Reshaping a minibinder against NifX

The starting design is a 63-residue minibinder with two helices, both resting against the bacterial nitrogen fixation protein NifX.

Target sequence: MKIAFTTKTGESIDLHFGQADSFHIWEVGPEEAHYLETVSVGEHGNDEEDRIAARANLLSDCAIVYTMQIGGPAAAKLVAKRIHPMKTNVEVGLKESIERMQEVLRGNPPPWLRKAMNKDQASSFMDED

Starting binder sequence: MKKKMEEKIKGLKAIIKAAAELYDYFYEVIPSRKTSPVMIEFAAKAIETFLEFIKELLEEIQQ

Here is the predicted structure of the unmutated complex.
């Protein structure tokens, strides 16, 4: 599944969602994780709604967005697109956050993460099995 | 204006629905012996965060 991070350098989650001009995207599974790309916010209007919409649209393929701070209106837009916002409240390590998420994925992940993992394999909703 | 209020209410409903799924998850992970401290912390933090979103959205709607 794809996870987006608000980070200046790729070392820590250290930006507010609305102030991040780019996002680091990682592919994360239970046992593997690798950097995919950095995506940049394109042109948009300057009001809060335009800033939120631009960022939410940019991240449409992500299951999760890790950010230091995010407001309710932005969070609502993300959740409507089935993107789960994770607010760290403080600066935390990006790779540490990935490792903690991987422990969740190896254990008993929440339903919305299970749905995100099956999103790439929609035809696998069939019982395997 | 009226459309903007409708969008705020729609957003609040989406957050409430997601919070309900988190409550169900938290209820499931507490009794499991396969549940690690990291999973408990993750679930609790996620619920706390979504309750904050609900409060913020309600305050905007009720102004």
């Amino acid at each position: 599944m794809k996870i987006a991070f608000t980070t200046k350098t790729g070392e820590s989650i250290d930006l507010h969602f609305g102030q991040a001009d780019s996002f680091h995207i990682w592919e994360v599974g239970p046992e593997e994780a690798h950097y995919l790309e950095t995506v940049s916010v394109g042109e948009h209007g300057n009001d809060e709604e335009d800033r939120i919409a631009a960022r939410a649209n940019l991240l449409s393929d992500c299951a999760i967005v890790y950010t230091m701070q995010i407001g309710g209106p932005a969070a609502a837009k993300l959740v409507a697109k089935r993107i789960h916002p994770m607010k760290t409240n403080v600066e935390v390590g990006l790779k540490e956050s990935i490792e903690r998420m991987q422990e969740v994925l190896r254990g008993n992940p929440p339903p919305w993460l299970r749905k995100a993992m099956n999103k790439d394999q929609a035809s696998s909703f069939m019982d395997e099995d | 204006m009226k459309k903007k209020m409708e969008e705020k209410i729609k957003g609040l409903k989406a957050i409430i629905k997601a919070a309900a799924e988190l409550y169900d998850y938290f209820y499931e992970v507490i009794p499991s012996r396969k549940t690690s401290p990291v999973m408990i912390e993750f679930a609790a933090k996620a619920i706390e965060t979504f309750l904050e979103f609900i409060k913020e959205l309600l305050e905007e709607i009720q102004q």

The binder's second helix makes most of the contacts, reaching from target Pro73 past His84 and Lys87 to Val104, while the first helix meets target Ala76, Pro110 and Trp112. All structures and binding effects here are computed estimates, untested by experiment. Each step mutates the binder, working from the current lead.

What happens with p.Ser32Asp and p.Leu57Ile? Ser32 sits in the binder's loop with no lasting contact, and Leu57 lies against target Gly72 and Pro73. The pair underperforms in silico. Ile57 keeps those neighbors and Asp32 finds none, so these contacts offer little explanation.

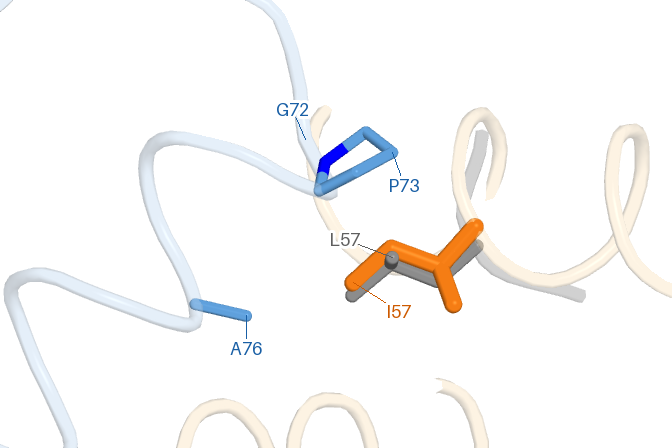
p.Leu57Ile beside target Gly72, Pro73 and Ala76, with the old side chain gray, the new one orange and target residues blue. Here and below, any dashes link polar atoms that lie close in one sampled model; the text follows the consensus of the predictions, so the two can differ.

How about p.Ala14Ile, p.Glu28His, p.Glu41Trp and p.Phe50Leu? Ala14 grazes target Val79, Glu28 grazes target Asn108 and Arg114, Glu41 pairs with target Arg100, and Phe50 covers target Val79, His84 and Pro85. This variant underperforms badly in silico and cannot be placed reliably. Losing a salt bridge or an aromatic ring could matter, but neither is isolated.

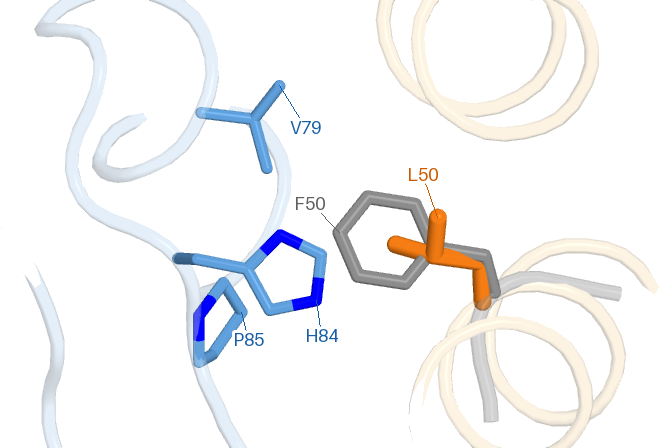
p.Phe50Leu with target Val79, His84 and Pro85.

What do p.Met39Asn, p.Ala46Ser, p.Thr49Asn and p.Ile54Val do to the second helix? Met39 rests on target Val104, Gly107 and Asn108, Ala46 brushes target His84, Thr49 meets target Lys87, and Ile54 has no regular partner. The set outperforms in silico and becomes the current lead. Asn39 hydrogen-bonds to the target backbone at Val104 and Asn108, Ser46 to His84, and Asn49 to the Lys87 backbone. Together, these short polar side chains probably satisfy groups that their predecessors only covered.

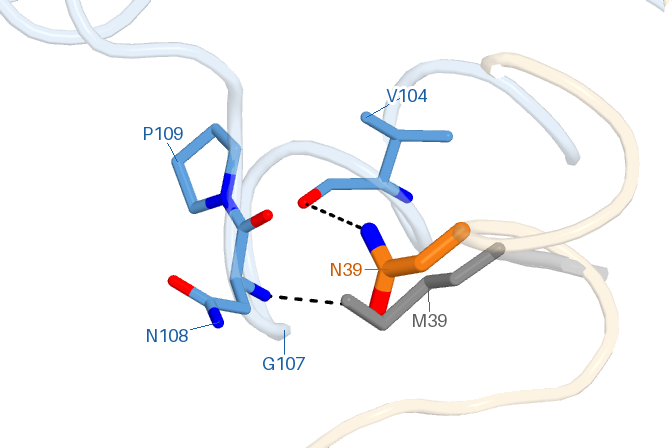
p.Met39Asn with target Val104, Gly107, Asn108 and Pro109.

And p.Leu57Ile alone, where leucine touches target Gly72 and Pro73? It performs about the same in silico and is not kept. Isoleucine covers the same patch with similar hydrocarbon bulk. That points toward p.Ser32Asp as the first step's problem, although the background has since changed.

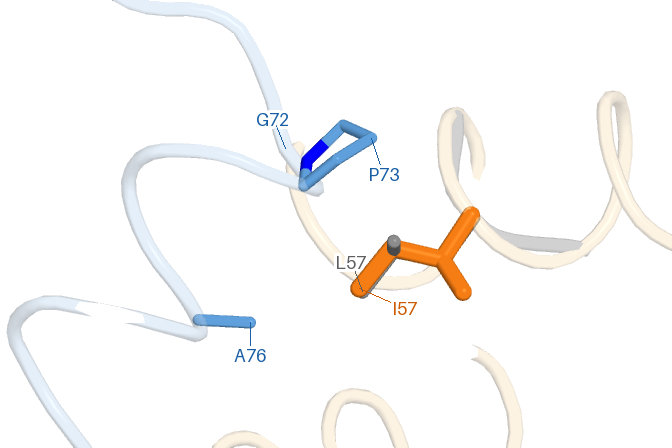
p.Leu57Ile with target Gly72, Pro73 and Ala76.

What follows from p.Val29Ala, p.Ser36Glu and p.Glu56Asp? Val29 and Ser36 lightly touch target Asn108 and Glu103, respectively, while Glu56 hydrogen-bonds to the target's Gly72 backbone. In silico, the trio underperforms. Asp56 preserves the bond, but Ala29 and Glu36 lose their light contacts. The cause remains unclear.

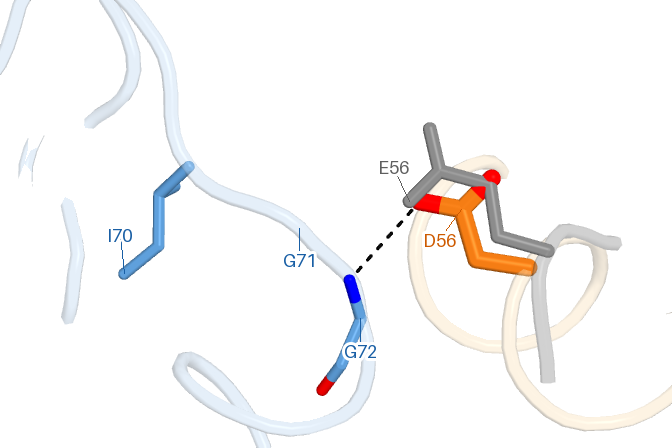
p.Glu56Asp with target Ile70, Gly71 and Gly72.

How does the binder take p.Phe50His with p.Phe53Leu? Phe50 covers target Val79, His84 and Pro85, and Phe53 spreads across target Ile70, Gly71, Gly72, Ala75, Pro85 and Lys87. It underperforms by a wide margin in silico, with no trustworthy binding arrangement. Histidine is more polar and leucine smaller, so either might weaken the cover over this largely nonpolar surface.

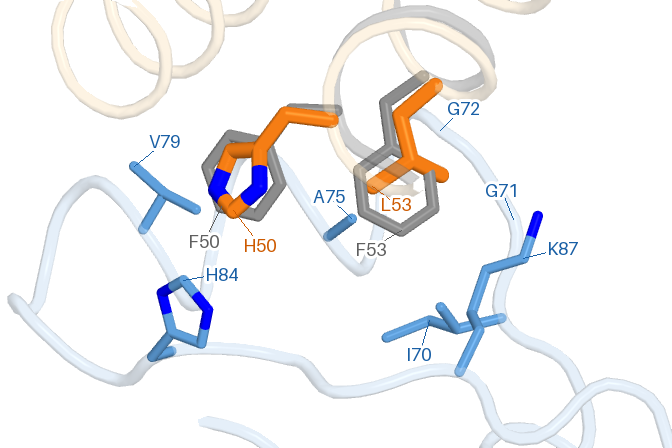
p.Phe53Leu and p.Phe50His with target Ile70, Gly72, Ala75, Val79, His84 and Lys87.

What of p.Lys4Arg, p.Thr35Arg and p.Val38Ala? Lys4 has no consistent contact, Thr35 skims target Asn108, and Val38 leans on target Arg100 and Glu103. This combination outperforms in silico and is carried forward. Ala38 now meets target Glu103 and Val104, and binder Ser36 bonds to the Glu103 backbone. A smaller residue may let this end settle closer, though the arginines could also contribute.

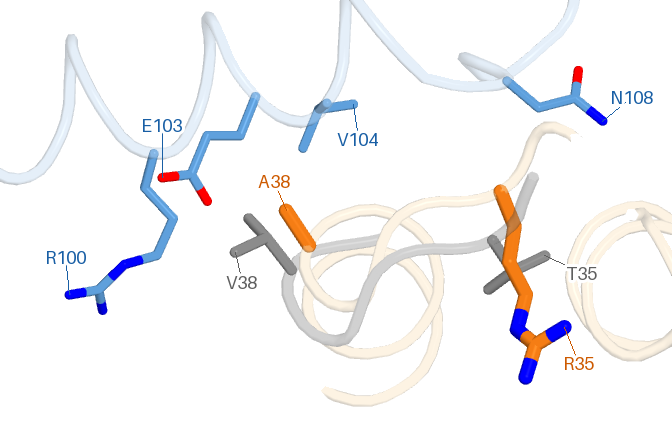
p.Val38Ala and p.Thr35Arg with target Arg100, Glu103, Val104 and Asn108.

Where do p.Ala18Arg, p.Tyr25Ala, p.Lys45Arg and p.Asn49Tyr take us? Ala18 grazes target Val79, and Tyr25 bonds to the target's Asn108 backbone while lying against Pro109 and Pro110. Lys45 touches target Met86, and Asn49 bonds to the target's Lys87 backbone. The result underperforms severely in silico. Arg18 reaches target Val79 and Trp112, and Tyr49 retains the backbone bond, but Arg45 loses its contact and Ala25 keeps only Pro110. Removing a ring well suited to stacking against prolines plausibly contributes.

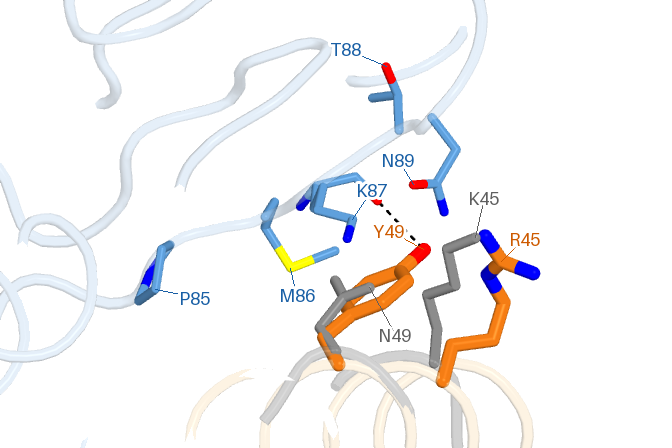
p.Asn49Tyr and p.Lys45Arg with target Pro85, Met86, Lys87, Thr88 and Asn89.

What does p.Ser36Asp do, given that this loop serine hydrogen-bonds to the target's Glu103 backbone? It outperforms in silico, giving a new current lead. Asp36 has no persistent partner, and binder Val29 and Ser32 lose touch with target Asn108, so contacts cannot explain the gain. Aspartate might stabilize the start of the second helix, but that is conjecture.

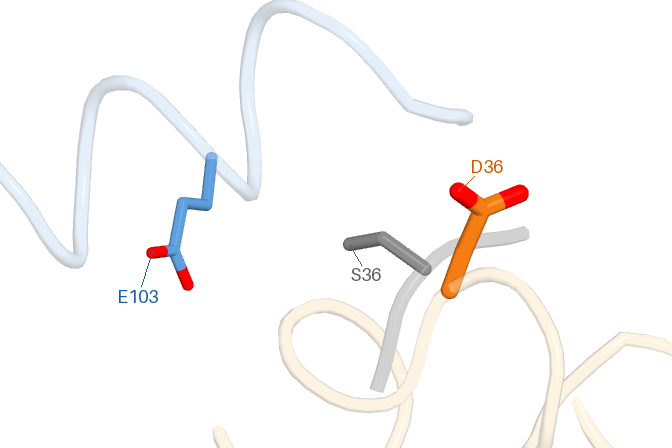
p.Ser36Asp near target Glu103.

How do p.Gly11Gln, p.Leu22Ala and p.Asn39Glu fare? Gly11 just reaches target Ala76, Leu22 sits against target His84 and Trp112, and Asn39 bonds to the target backbone at Val104 and Asn108. Together they underperform in silico. Gln11 gains contact with target Pro73 and Ala76, but Ala22 only skims Trp112 and Glu39 loses the Val104 bond. Those losses probably outweigh the gain: alanine is short, and glutamate lacks asparagine's hydrogen-bond donor.

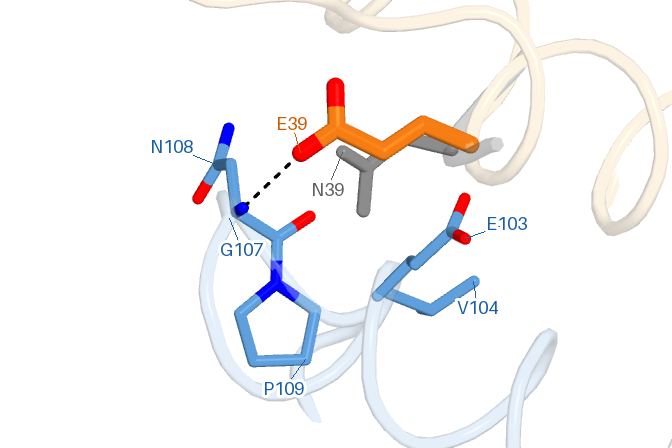
p.Asn39Glu with target Glu103, Val104, Gly107, Asn108 and Pro109.

What comes of p.Val29Ile and p.Phe53Trp? Val29 brushes target Asn108, and Phe53 lies over target Ile70, Gly72, Ala75, Pro85 and Lys87. The variant underperforms in silico, even though Trp53 keeps those neighbors and adds a bond to the Ile70 backbone. Ile29 still only brushes Asn108. Binder Leu22 loses target His84 and binder Ala38 loses target Val104, so the added bulk may shift the fit.

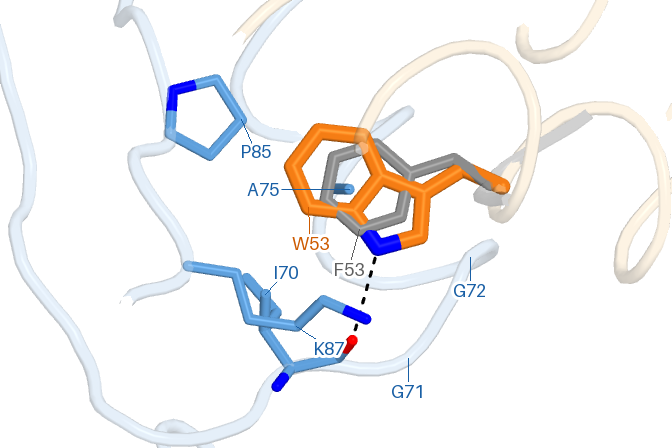
p.Phe53Trp with target Ile70, Gly71, Gly72, Ala75, Pro85 and Lys87.

What about p.Gly11Met, p.Tyr25Ile and p.Phe50Trp? Gly11 grazes target Ala76, Tyr25 lines the target's Asn108–Pro110 loop, and Phe50 covers target Val79, His84 and Pro85. In silico this set underperforms heavily, yielding no dependable complex. Isoleucine lacks tyrosine's ring and hydroxyl, and tryptophan may be too large, but the effects cannot be separated.

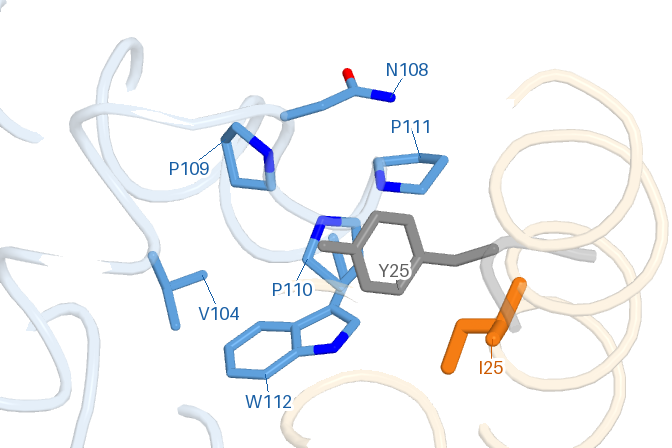
p.Tyr25Ile with target Val104, Asn108, Pro109, Pro110, Pro111 and Trp112.

What changes with p.Gly11Asn and p.Ala14Ile, where the first helix only skims target Ala76 and Val79? The pair outperforms in silico and is adopted. Asn11 now rests against Ala76, and Ile14 against Ala76 and Val79. They likely fill spare room over this nonpolar patch, although binder Ile15 gives up Val79. So p.Ala14Ile need not have caused the second step's setback.

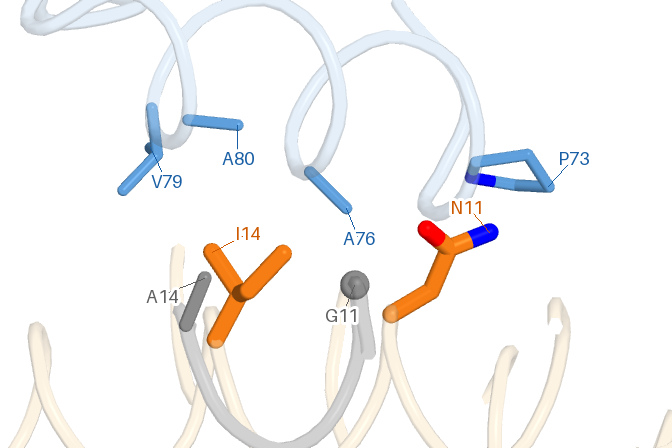
p.Ala14Ile and p.Gly11Asn with target Pro73, Ala76, Val79 and Ala80.

How do p.Asn11Tyr, p.Phe50Gln and p.Glu56Tyr compare? Asn11 touches target Ala76, Phe50 holds its patch around target His84, and Glu56 meets target Gly71 and bonds to the Gly72 backbone. They underperform drastically in silico, and the binder's placement becomes uncertain. Polar glutamine may suit the phenylalanine's site poorly, and either tyrosine could crowd the interface.

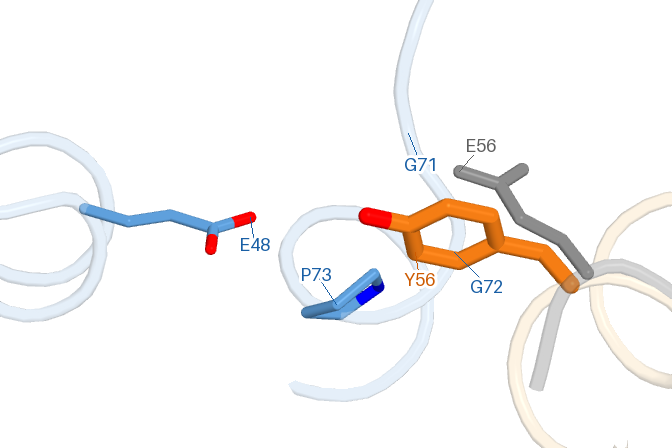
p.Glu56Tyr with target Glu48, Gly71, Gly72 and Pro73.

What is the effect of p.Ile15Leu and p.Glu52Asp? Ile15 lies against target Ala75 and Ala76, and Glu52 forms a salt bridge with target Lys87. This variant underperforms in silico. Both replacements keep those interactions, while binder Glu60 loses target Pro73. Altered shape or reach may matter, but the contacts give no firm explanation.

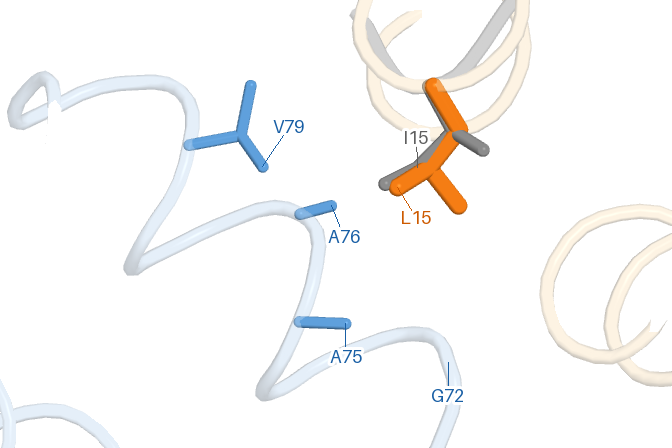
p.Ile15Leu with target Gly72, Ala75, Ala76 and Val79.

And p.Phe50Leu with p.Leu57Lys? Phe50 covers target Val79, His84 and Pro85, and Leu57 covers target Gly72 and Pro73. The design underperforms sharply in silico. Leu50 makes no lasting contact and Lys57 hardly reaches Pro73, while binder Leu22, Glu56 and Glu60 also lose interactions. Removing nonpolar cover at both sites probably loosens the wider interface.

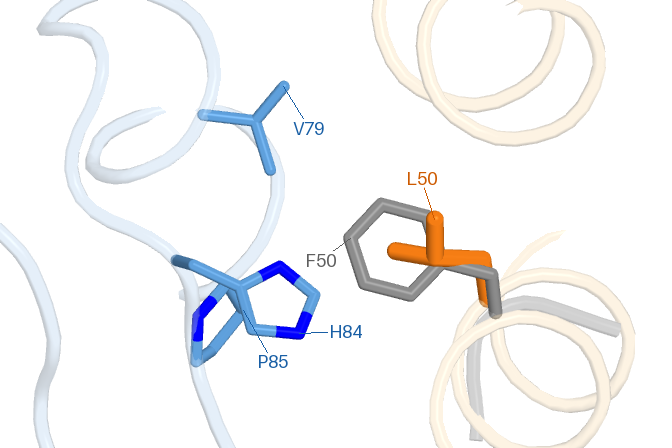
p.Phe50Leu with target Val79, His84 and Pro85.

The best design therefore carries p.Lys4Arg, p.Gly11Asn, p.Ala14Ile, p.Thr35Arg, p.Ser36Asp, p.Val38Ala, p.Met39Asn, p.Ala46Ser, p.Thr49Asn and p.Ile54Val. It far outperforms the start in silico, with a confidently predicted interface.

Final binder sequence: MKKRMEEKIKNLKIIIKAAAELYDYFYEVIPSRKRDPANIEFAAKSIENFLEFVKELLEEIQQ

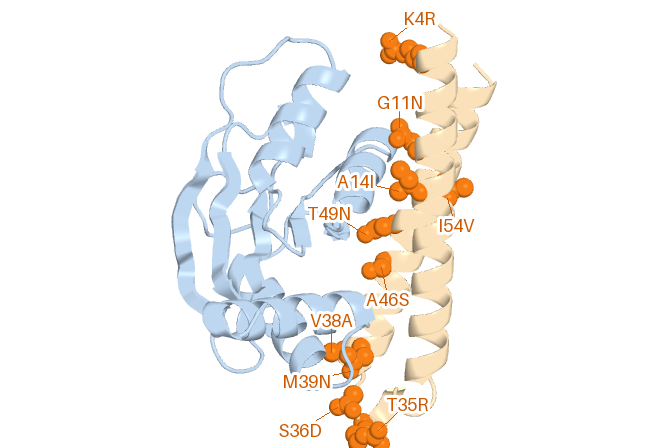
The final complex, with the target pale blue, the binder pale orange and side chains that differ from the start as orange spheres.

What, then, does NifX want? The predictions favor a nonpolar core: binder Phe50 over target Val79, His84 and Pro85, Phe53 beside target Ile70 and Gly72, and leucine or isoleucine at 57 against target Pro73. Binder Phe42, never varied, covers target Met86 and Val104. On the first helix, they favor Asn11 and Ile14 near target Ala76, Ile15 beside them, Leu22 against target Trp112, and Tyr25 along target Pro109 and Pro110.

Around that core, they favor short hydrogen-bonding side chains at binder positions 39, 46 and 49, a small residue at 38, aspartate at 36, and Glu52 opposite target Lys87. They disfavor replacing Phe50 or Tyr25, resizing Phe53 or shrinking Leu22, although each of those changes came with other mutations. Every variant lacking Phe50 fares far worse in silico, and an added hydrogen bond alone does not guarantee better predicted binding.